# Designing a minibinder for tetrahydromethanopterin S-methyltransferase subunit A

The target is tetrahydromethanopterin S-methyltransferase subunit A from Candidatus Altarchaeota, possibly a single domain of it.

Target sequence: MCHGLYPWGGRFTEGDRMSCVAVVTLSEEFSLPLDKVALYGSMKTENLGVEKVVANVISNRNIRFLIVCGTEVRGHRSGEALICLHRNGVDSNHRVIGAKSAIPFIENLPADGLKRFREQVEVVDLIGVSELKAILDAVEDCTGRSPGPLDEAMMLEPVSSDRVLEVFHSEYALHSKVDVDLYGVVSPAPEAG

Starting binder: GLPFKSEKDRELFLELAEQLQRQYDRTLKEVEEDEDPDEDLKEIIEEEKDELEELVEDVKARQ

The two are predicted to dock like this:
């Protein structure tokens, strides 16, 4: 299933695997130049969504910058939670230190993965920025100042449980008539939270 | 529509829903104990908890 880059899946568009820039667009959907970024996509939840982003980013040793842009989902603030995770880590109860989110609990990401994430990338805080030109300028700036790829990729195993496997490989749906978002809120298809 | 693909998937959903309810409760307690409670966040959590509880009841009733 996850044989290669981006083993934890999620909603994203893959670009140039050799690029040093990944982009998280929070609740928004942009069209970014595929030759300028490694991948980009939305991230709406501060638990599983953040964990998927971290696991996928560290699987590609070329990514050295993570741009976080777009509009927060009210109450969830998954972008803030990601920034807090990178800066502060988690406490002994797996809560992201400093996050003011609805469910900022990182229960599936191993400590080695978090350490690698914090070492691998600089996080670029453009939360609230939805202007494409500003985002592309940031991509160009990051590309121009890259320290180069790390020596090795880190491939985290997907959470391997019959109980949760399908949820980890799909951000939006457990069933064709039912959408389940990353924190278990279920709604009629086709929207994902 | 179809329920879950299997009883295993239904059990998984119910387990994840319970986990999510506990996470909401952790944050709700933090908000309520804060010296300057975030009332907007509290309302959002309470709404999402209620929606999830309704769905859990519907899923349980389908068996």
């Amino acid at each position: 299933m996850c044989h290669g880059l981006y083993p934890w899946g999620g909603r994203f568009t893959e670009g140039d695997r050799m690029s040093c820039v990944a982009v998280v667009t929070l609740s928004e959907e942009f069209s970014l130049p595929l030759d300028k970024v490694a991948l980009y996509g939305s991230m709406k939840t501060e638990n599983l969504g953040v964990e998927k982003v971290v696991a996928n980013v560290i699987s590609n040793r070329n990514i050295r910058f993570l741009i976080v842009c777009g509009t927060e989902v009210r109450g969830h603030r998954s972008g803030e939670a990601l920034i807090c995770l990178h800066r502060n880590g988690v406490d002994s109860n797996h809560r992201v230190i400093g996050a003011k989110s609805a469910i900022p609990f990182i229960e599936n990401l191993p400590a080695d993965g978090l350490k690698r994430f914090r070492e691998q990338v600089e996080v670029v805080d453009l939360i609230g920025v939805s202007e494409l030109k500003a985002i592309l300028d940031a991509v160009e700036d990051c590309t121009g100042r890259s320290p180069g790829p790390l020596d090795e990729a880190m491939m985290l195993e997907p959470v391997s449980s019959d109980r949760v496997l399908e949820v980890f490989h799909s951000e939006y749906a457990l069933h064709s008539k039912v959408d389940v978002d990353l924190y278990g809120v279920v709604s009629p298809a086709p929207e994902a939270g | 529509g179809l329920p879950f693909k299997s009883e295993k998937d239904r059990e998984l959903f119910l387990e994840l829903a319970e986990q999510l309810q506990r996470q909401y409760d952790r944050t709700l307690k933090e908000v309520e104990e804060d010296e300057d409670p975030d009332e907007d966040l509290k309302e959002i959590i309470e709404e999402e908890k209620d929606e999830l509880e309704e769905l859990v009841e519907d899923v349980k009733a389908r068996q």

All structures and binding outcomes here are computed predictions, not laboratory measurements.

## The middle of the two helices

Do Q23R and E48F leave the starting binder's predicted affinity intact? Binder Q23, in helix 1, packs against target I103 and F105 and hydrogen-bonds to target E107. Binder E48, in helix 2, hydrogen-bonds to target H76.

Result: No, predicted affinity drops sharply, and no reliable complex emerges. Larger side chains may disrupt either hydrogen bond. The starting design remains the current lead.

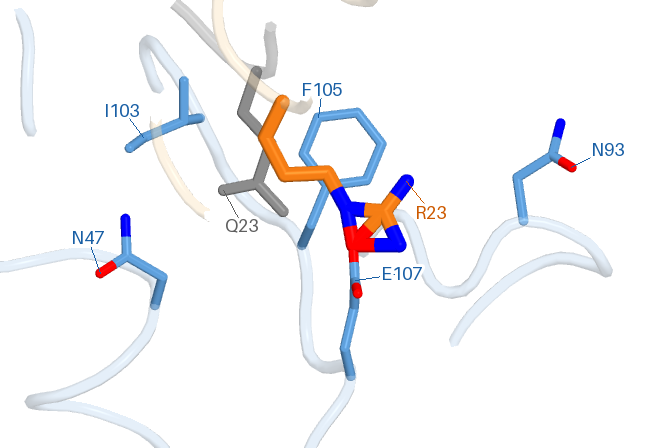
Q23R near target I103, F105 and E107, with the old side chain gray, the new one orange and target residues blue. The close-ups each come from a single predicted structure, whose polar contacts are dashed; a bond that most other predictions lack is treated as absent in the text.

Is the binder improved by K8H and E48Q? K8, in helix 1, grazes target R163, while E48 bonds to target H76.

Result: It appears not; predicted binding worsens. In a shifted pose, H8 brushes target S160 and D162, and Q48 bonds to the backbone of target Y183. The neutral amide may suit the histidine less well than a carboxylate does.

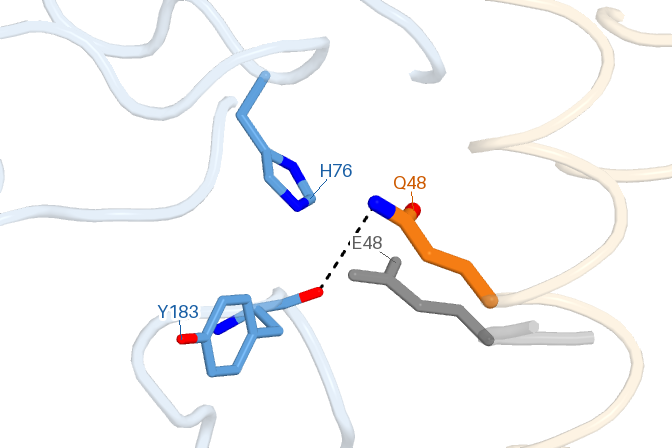
E48Q with target H76 and Y183.

Are L2Y, I45D and L52I together enhancing, neutral or detrimental? L2, in the opening loop, skims target K177. In helix 2, I45 packs against target A102, and L52 has no steady partner.

Result: Strongly detrimental to predicted affinity, with no dependable pose. Placing aspartate's charge against an alanine is a plausible cause.

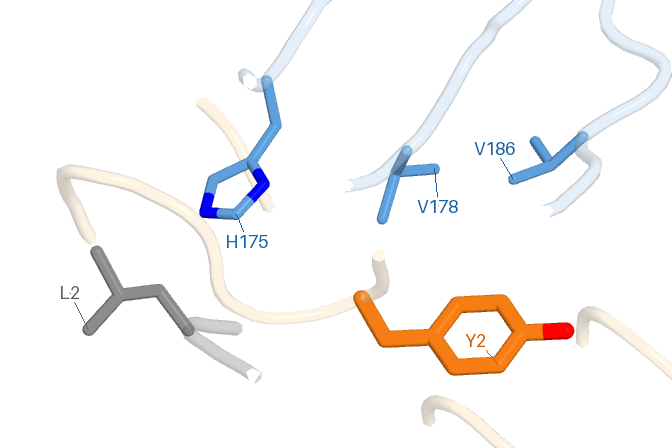
L2Y, overlaid on the earlier pose, with target H175, V178 and V186.

Does affinity survive L20R, R26N and I45E? In helix 1, L20 lightly touches target I103, G184 and V185, while R26 rests on target F105 and bonds to the backbone of target N93. I45 meets target A102.

Result: No, computed affinity falls steeply, and the binder has no convincing placement. Two charges enter nonpolar surroundings and asparagine lacks arginine's reach, so any of the three could be responsible.

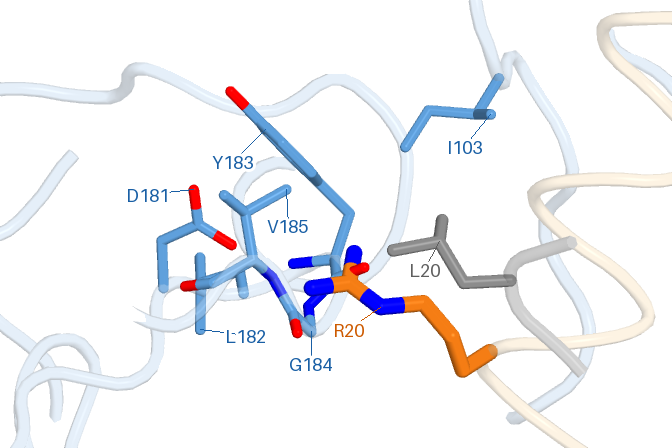
L20R, overlaid on the earlier pose, with target I103, G184 and V185.

## Around target G75 and R95

Do D38E and L41D improve the binder? D38, in the loop between helices, has no lasting target contact. L41, early in helix 2, packs against target G75 and A102.

Result: It appears not; modelled binding weakens. E38 remains unengaged, and D41 only grazes target G75 and R77. The pose shifts, and binder E30 stops packing on target R95. Aspartate probably cannot replace leucine's nonpolar surface.

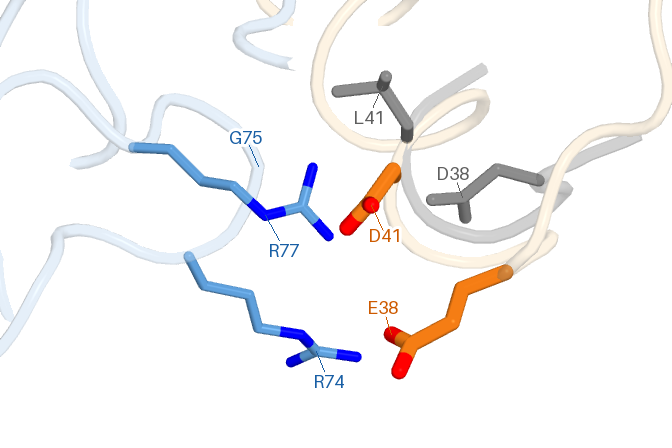
L41D and D38E near target R74, G75 and R77, with the old binder overlaid on the new pose.

How would you classify K5G, E30K and E48L? K5, in the opening loop, brushes target H175. E30, in helix 1, packs against target R95 and forms a salt bridge with it. E48 bonds to target H76.

Result: Strongly detrimental to predicted binding, with no trustworthy pose. Lysine would likely repel the arginine, and leucine cannot hydrogen-bond to the histidine.

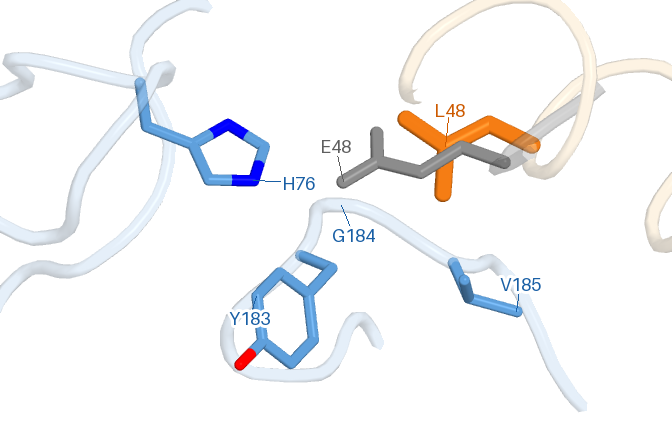
E48L with target H76, Y183, G184 and V185.

Do K8R, L41Y and L55S preserve affinity? K8 grazes target R163, L41 lies against target G75 and A102, and L55, late in helix 2, packs against target V186.

Result: No, predicted affinity is far lower, and no reliable complex forms. Tyrosine may crowd leucine's site, while serine gives up nonpolar bulk.

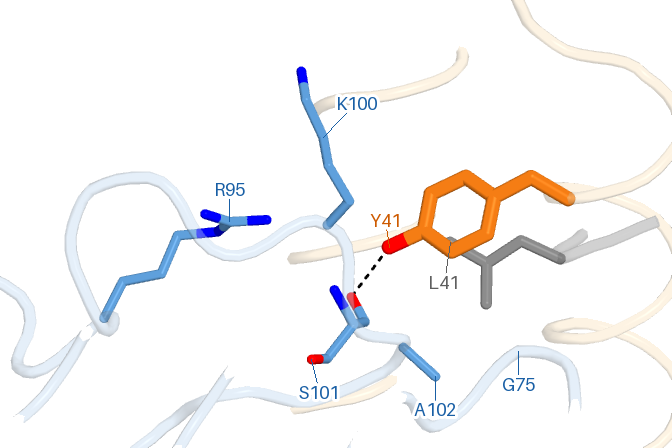
L41Y with target G75, K100, S101 and A102.

Is the binder better with L2I, E30I and I44L? L2 skims target K177, E30 pairs with target R95, and I44, in helix 2, packs against target R74.

Result: Apparently not; predicted binding worsens. I2 brushes target P188, I30 hardly reaches target R95, and L44 moves onto target G75. Binder L41 and I45 lose packing on target G75 and A102, respectively. These losses and the missing salt bridge seem to outweigh new bonds to target E107 and N108.

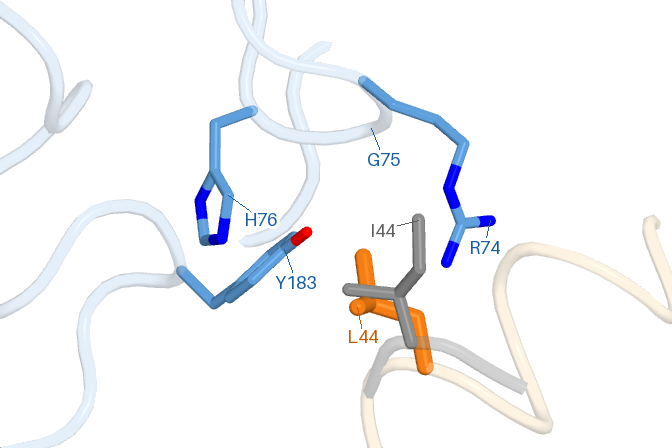
I44L with target R74, G75 and H76.

## Nonpolar side chains and their neighbors

Are F4A and Y24F enhancing, neutral or detrimental? F4, in the opening loop, lightly touches target H175. Y24, in helix 1, packs against target I103.

Result: Neutral; predicted affinity is about the same. The pose shifts and A4 has no steady contact, but F24 still meets target I103, suggesting that the ring matters more than the hydroxyl. Neither replacement is kept.

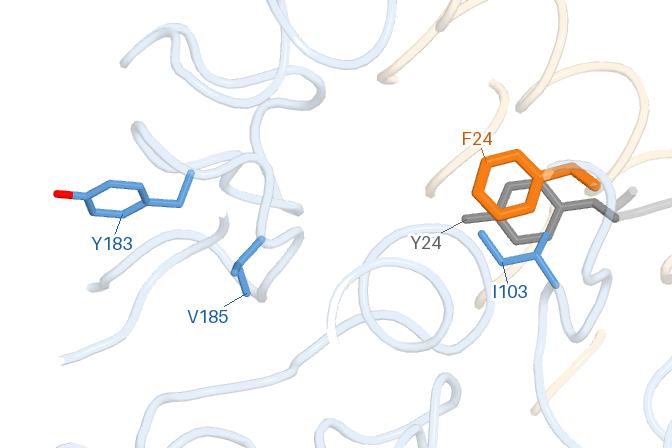
Y24F with target I103, Y183 and V185.

Do I45L and E48T leave affinity intact? I45 sits against target A102, and E48 bonds to target H76.

Result: No, computed affinity drops sharply, with no credible pose. Threonine may be too short to reach the histidine, and even leucine's different branching could matter.

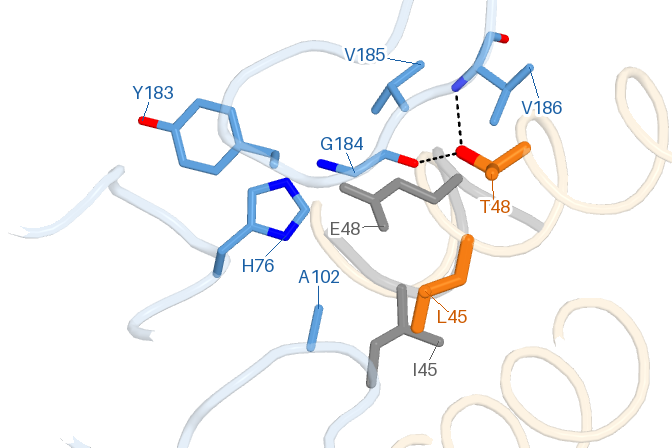
E48T and I45L with target H76, A102 and Y183.

Is the binder improved by F13H, Q19R and Q23R, all in helix 1? F13 packs against target V186. Both glutamines hydrogen-bond to target E107, and Q23 also rests on target I103 and F105.

Result: It appears not; predicted binding is much worse, and placement is uncertain. Although arginine complements glutamate's charge, two long cations may not fit here. Histidine also makes position 13 more polar.

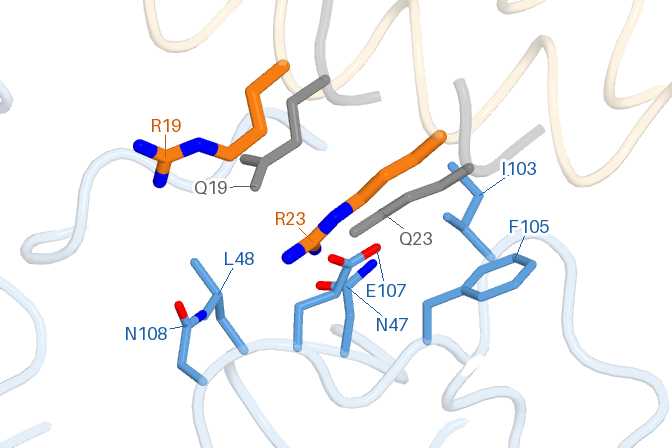
Q23R and Q19R with target I103, F105, E107 and N108.

How would you classify F13M with L41D? F13 contacts target V186, and L41 contacts target G75 and A102.

Result: Detrimental to predicted affinity. In a shifted pose, M13 packs against target V178 and V186, while D41 again just brushes target G75 and R77. Lost leucine packing is the likelier cause, though neither design containing L41D isolates it.

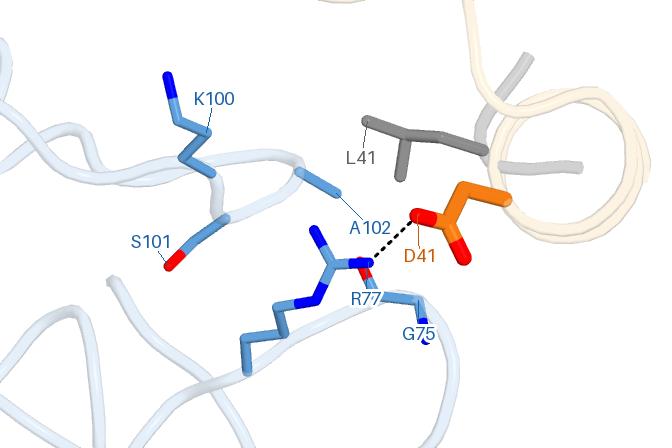
L41D with target G75, R77 and A102.

Is affinity maintained with L2A, I44F and I45M? L2 grazes target K177, while I44 and I45 pack against target R74 and A102, respectively.

Result: No, predicted affinity falls steeply, without a dependable pose. Both helix replacements remain nonpolar, which suggests that shape matters here too.

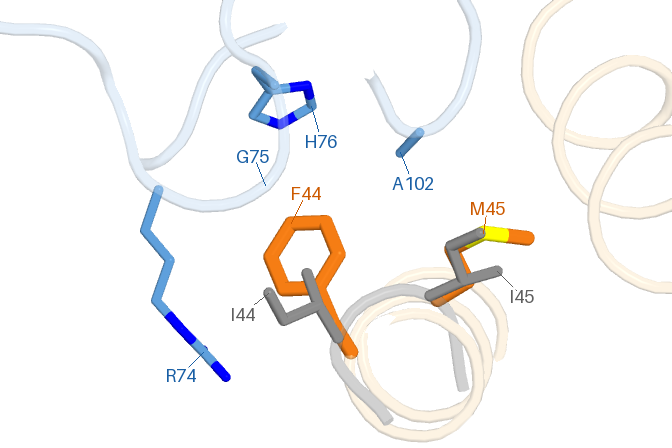
I44F and I45M with target R74, G75, H76 and A102.

## Along the first helix and across to the second

Do D9Q and E51A improve the binder? Neither D9, in helix 1, nor E51, in helix 2, has a steady target contact.

Result: It appears so; predicted binding strengthens. Q9 hydrogen-bonds to the backbone of target E166, and A51 grazes target V178. As the pose shifts, binder Q19 packs against target E107 and binder L55 against target L174. The added bond, or removing negative charge near target E166, may help. This design becomes the current lead.

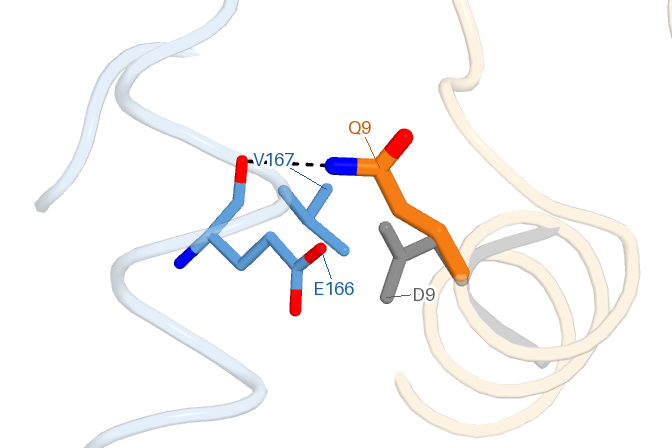
D9Q with target E166 and V167, with the old binder overlaid on the new pose.

Are F13W, L16I and L55I enhancing, neutral or detrimental? In the current lead, F13 brushes target V180, L16 in helix 1 packs against target L48, and L55 rests on target L174.

Result: Neutral; modelled affinity hardly changes. The pose shifts, leaving light contacts from W13 to target Y172 and V180, I16 to target Y183 and G184, and I55 to target H175 and V180. These positions may tolerate some nonpolar variety. The current lead stays.

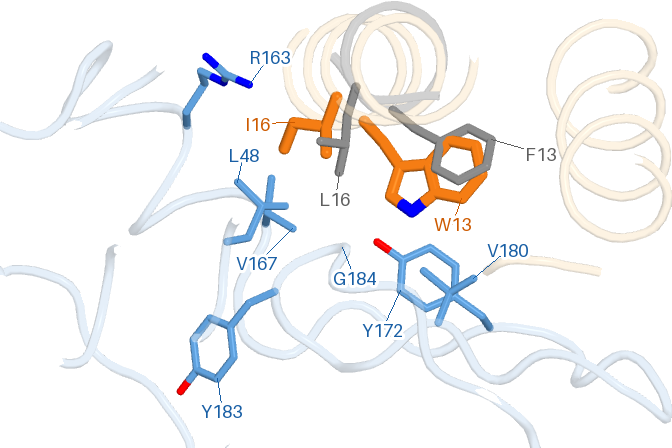
L16I and F13W with target L48, Y172, V180, Y183 and G184.

Do Q23F and I44N leave affinity intact? Q23 now hydrogen-bonds to target N47 and E107 while packing against target I103 and F105. I44 rests on target R74.

Result: No, predicted affinity drops sharply, and no reliable pose remains. Phenylalanine cannot make glutamine's hydrogen bonds, and asparagine offers less nonpolar surface than isoleucine.

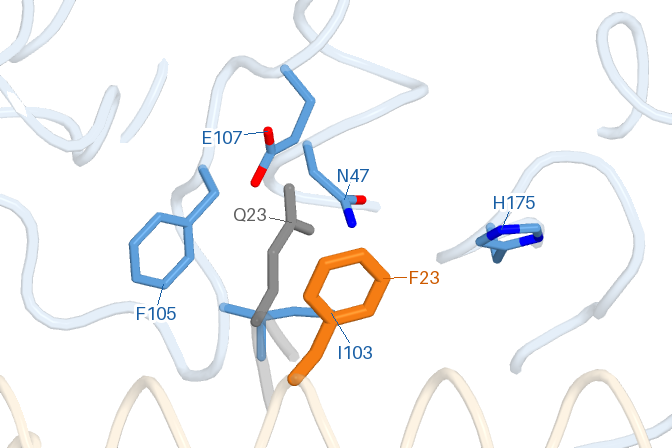
Q23F with target N47, I103, F105 and E107.

Is the binder improved by E30L and L52A? E30 forms its salt bridge with target R95, and L52 now packs against target V186.

Result: It appears not; computed binding is far weaker. L30 still packs against target R95 but cannot pair with its charge, and A52 only skims target V178. The shifted pose also breaks the salt bridge from binder D40 to target R74. Lost charge pairing and lost packing may both contribute.

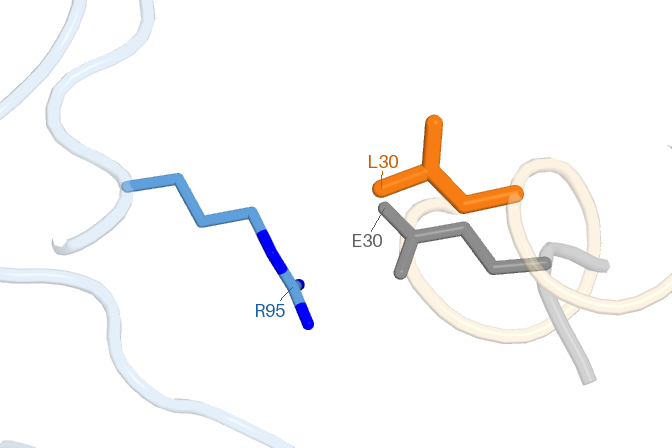
E30L with target R95.

How would you classify L12H, T27G and E47R? In helix 1, L12 packs against target R163, and T27 packs against target A102 and bonds to its backbone. E47, in helix 2, has no steady partner.

Result: Enhancing for predicted affinity. H12 still meets target R163, G27 lightly touches target A102, I103 and F105, and R47 stays unengaged. Binder E30 gains packing on target F105, while binder L55 leaves target L174. With a hydrogen bond also lost, the contacts do not clearly explain the gain. All three replacements are kept.

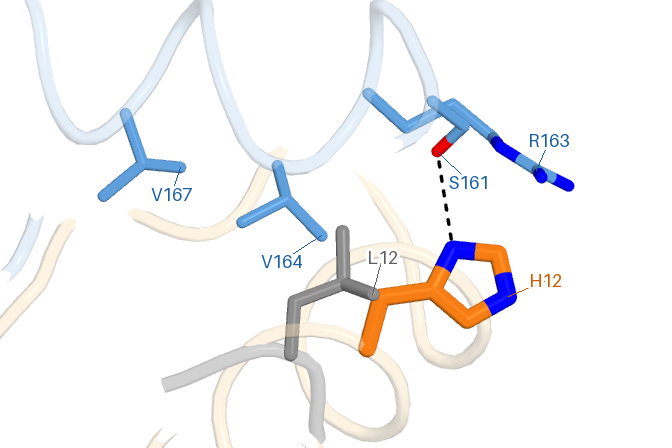
L12H with target S161, R163, V164 and V167.

## What this target wants

The best design carries D9Q, L12H, T27G, E47R and E51A. It has a confidently modelled interface and is predicted to bind far better than the start.

Final binder: GLPFKSEKQREHFLELAEQLQRQYDRGLKEVEEDEDPDEDLKEIIEREKDALEELVEDVKARQ

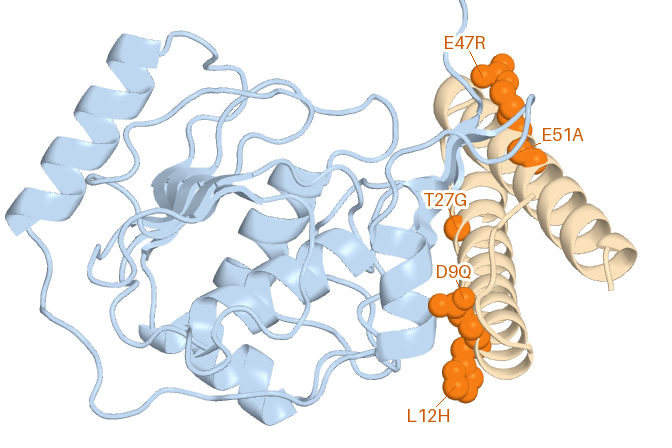
The final complex, with the target pale blue, the binder pale orange and side chains differing from the start as orange spheres.

Because replacements come in groups, preferences at single positions are inferences. The predictions favor a polar network on helix 1: binder Q19 and Q23 bonding to target E107, R26 lying against target F105, and an acidic residue at binder 30 facing target R95. Binder Y24 supplies a ring for target I103, and phenylalanine appears acceptable there too. Nearer the helix's start, they favor Q9 and H12 beside target R163, with nonpolar residues at binder 13, 16 and 20 against target F168 and L48.

On helix 2, they favor binder L41, I44 and I45 against target R74, G75 and A102, glutamate at binder 48 for target H76, and a nonpolar side chain at binder 55.

The predictions disfavor arginine or phenylalanine at binder 23, loss of the acid at 30 or 48, and acids at 41 or 45. Even nonpolar replacements at 44 and 45 appear only in designs with weaker predicted binding, so both are best left as isoleucine.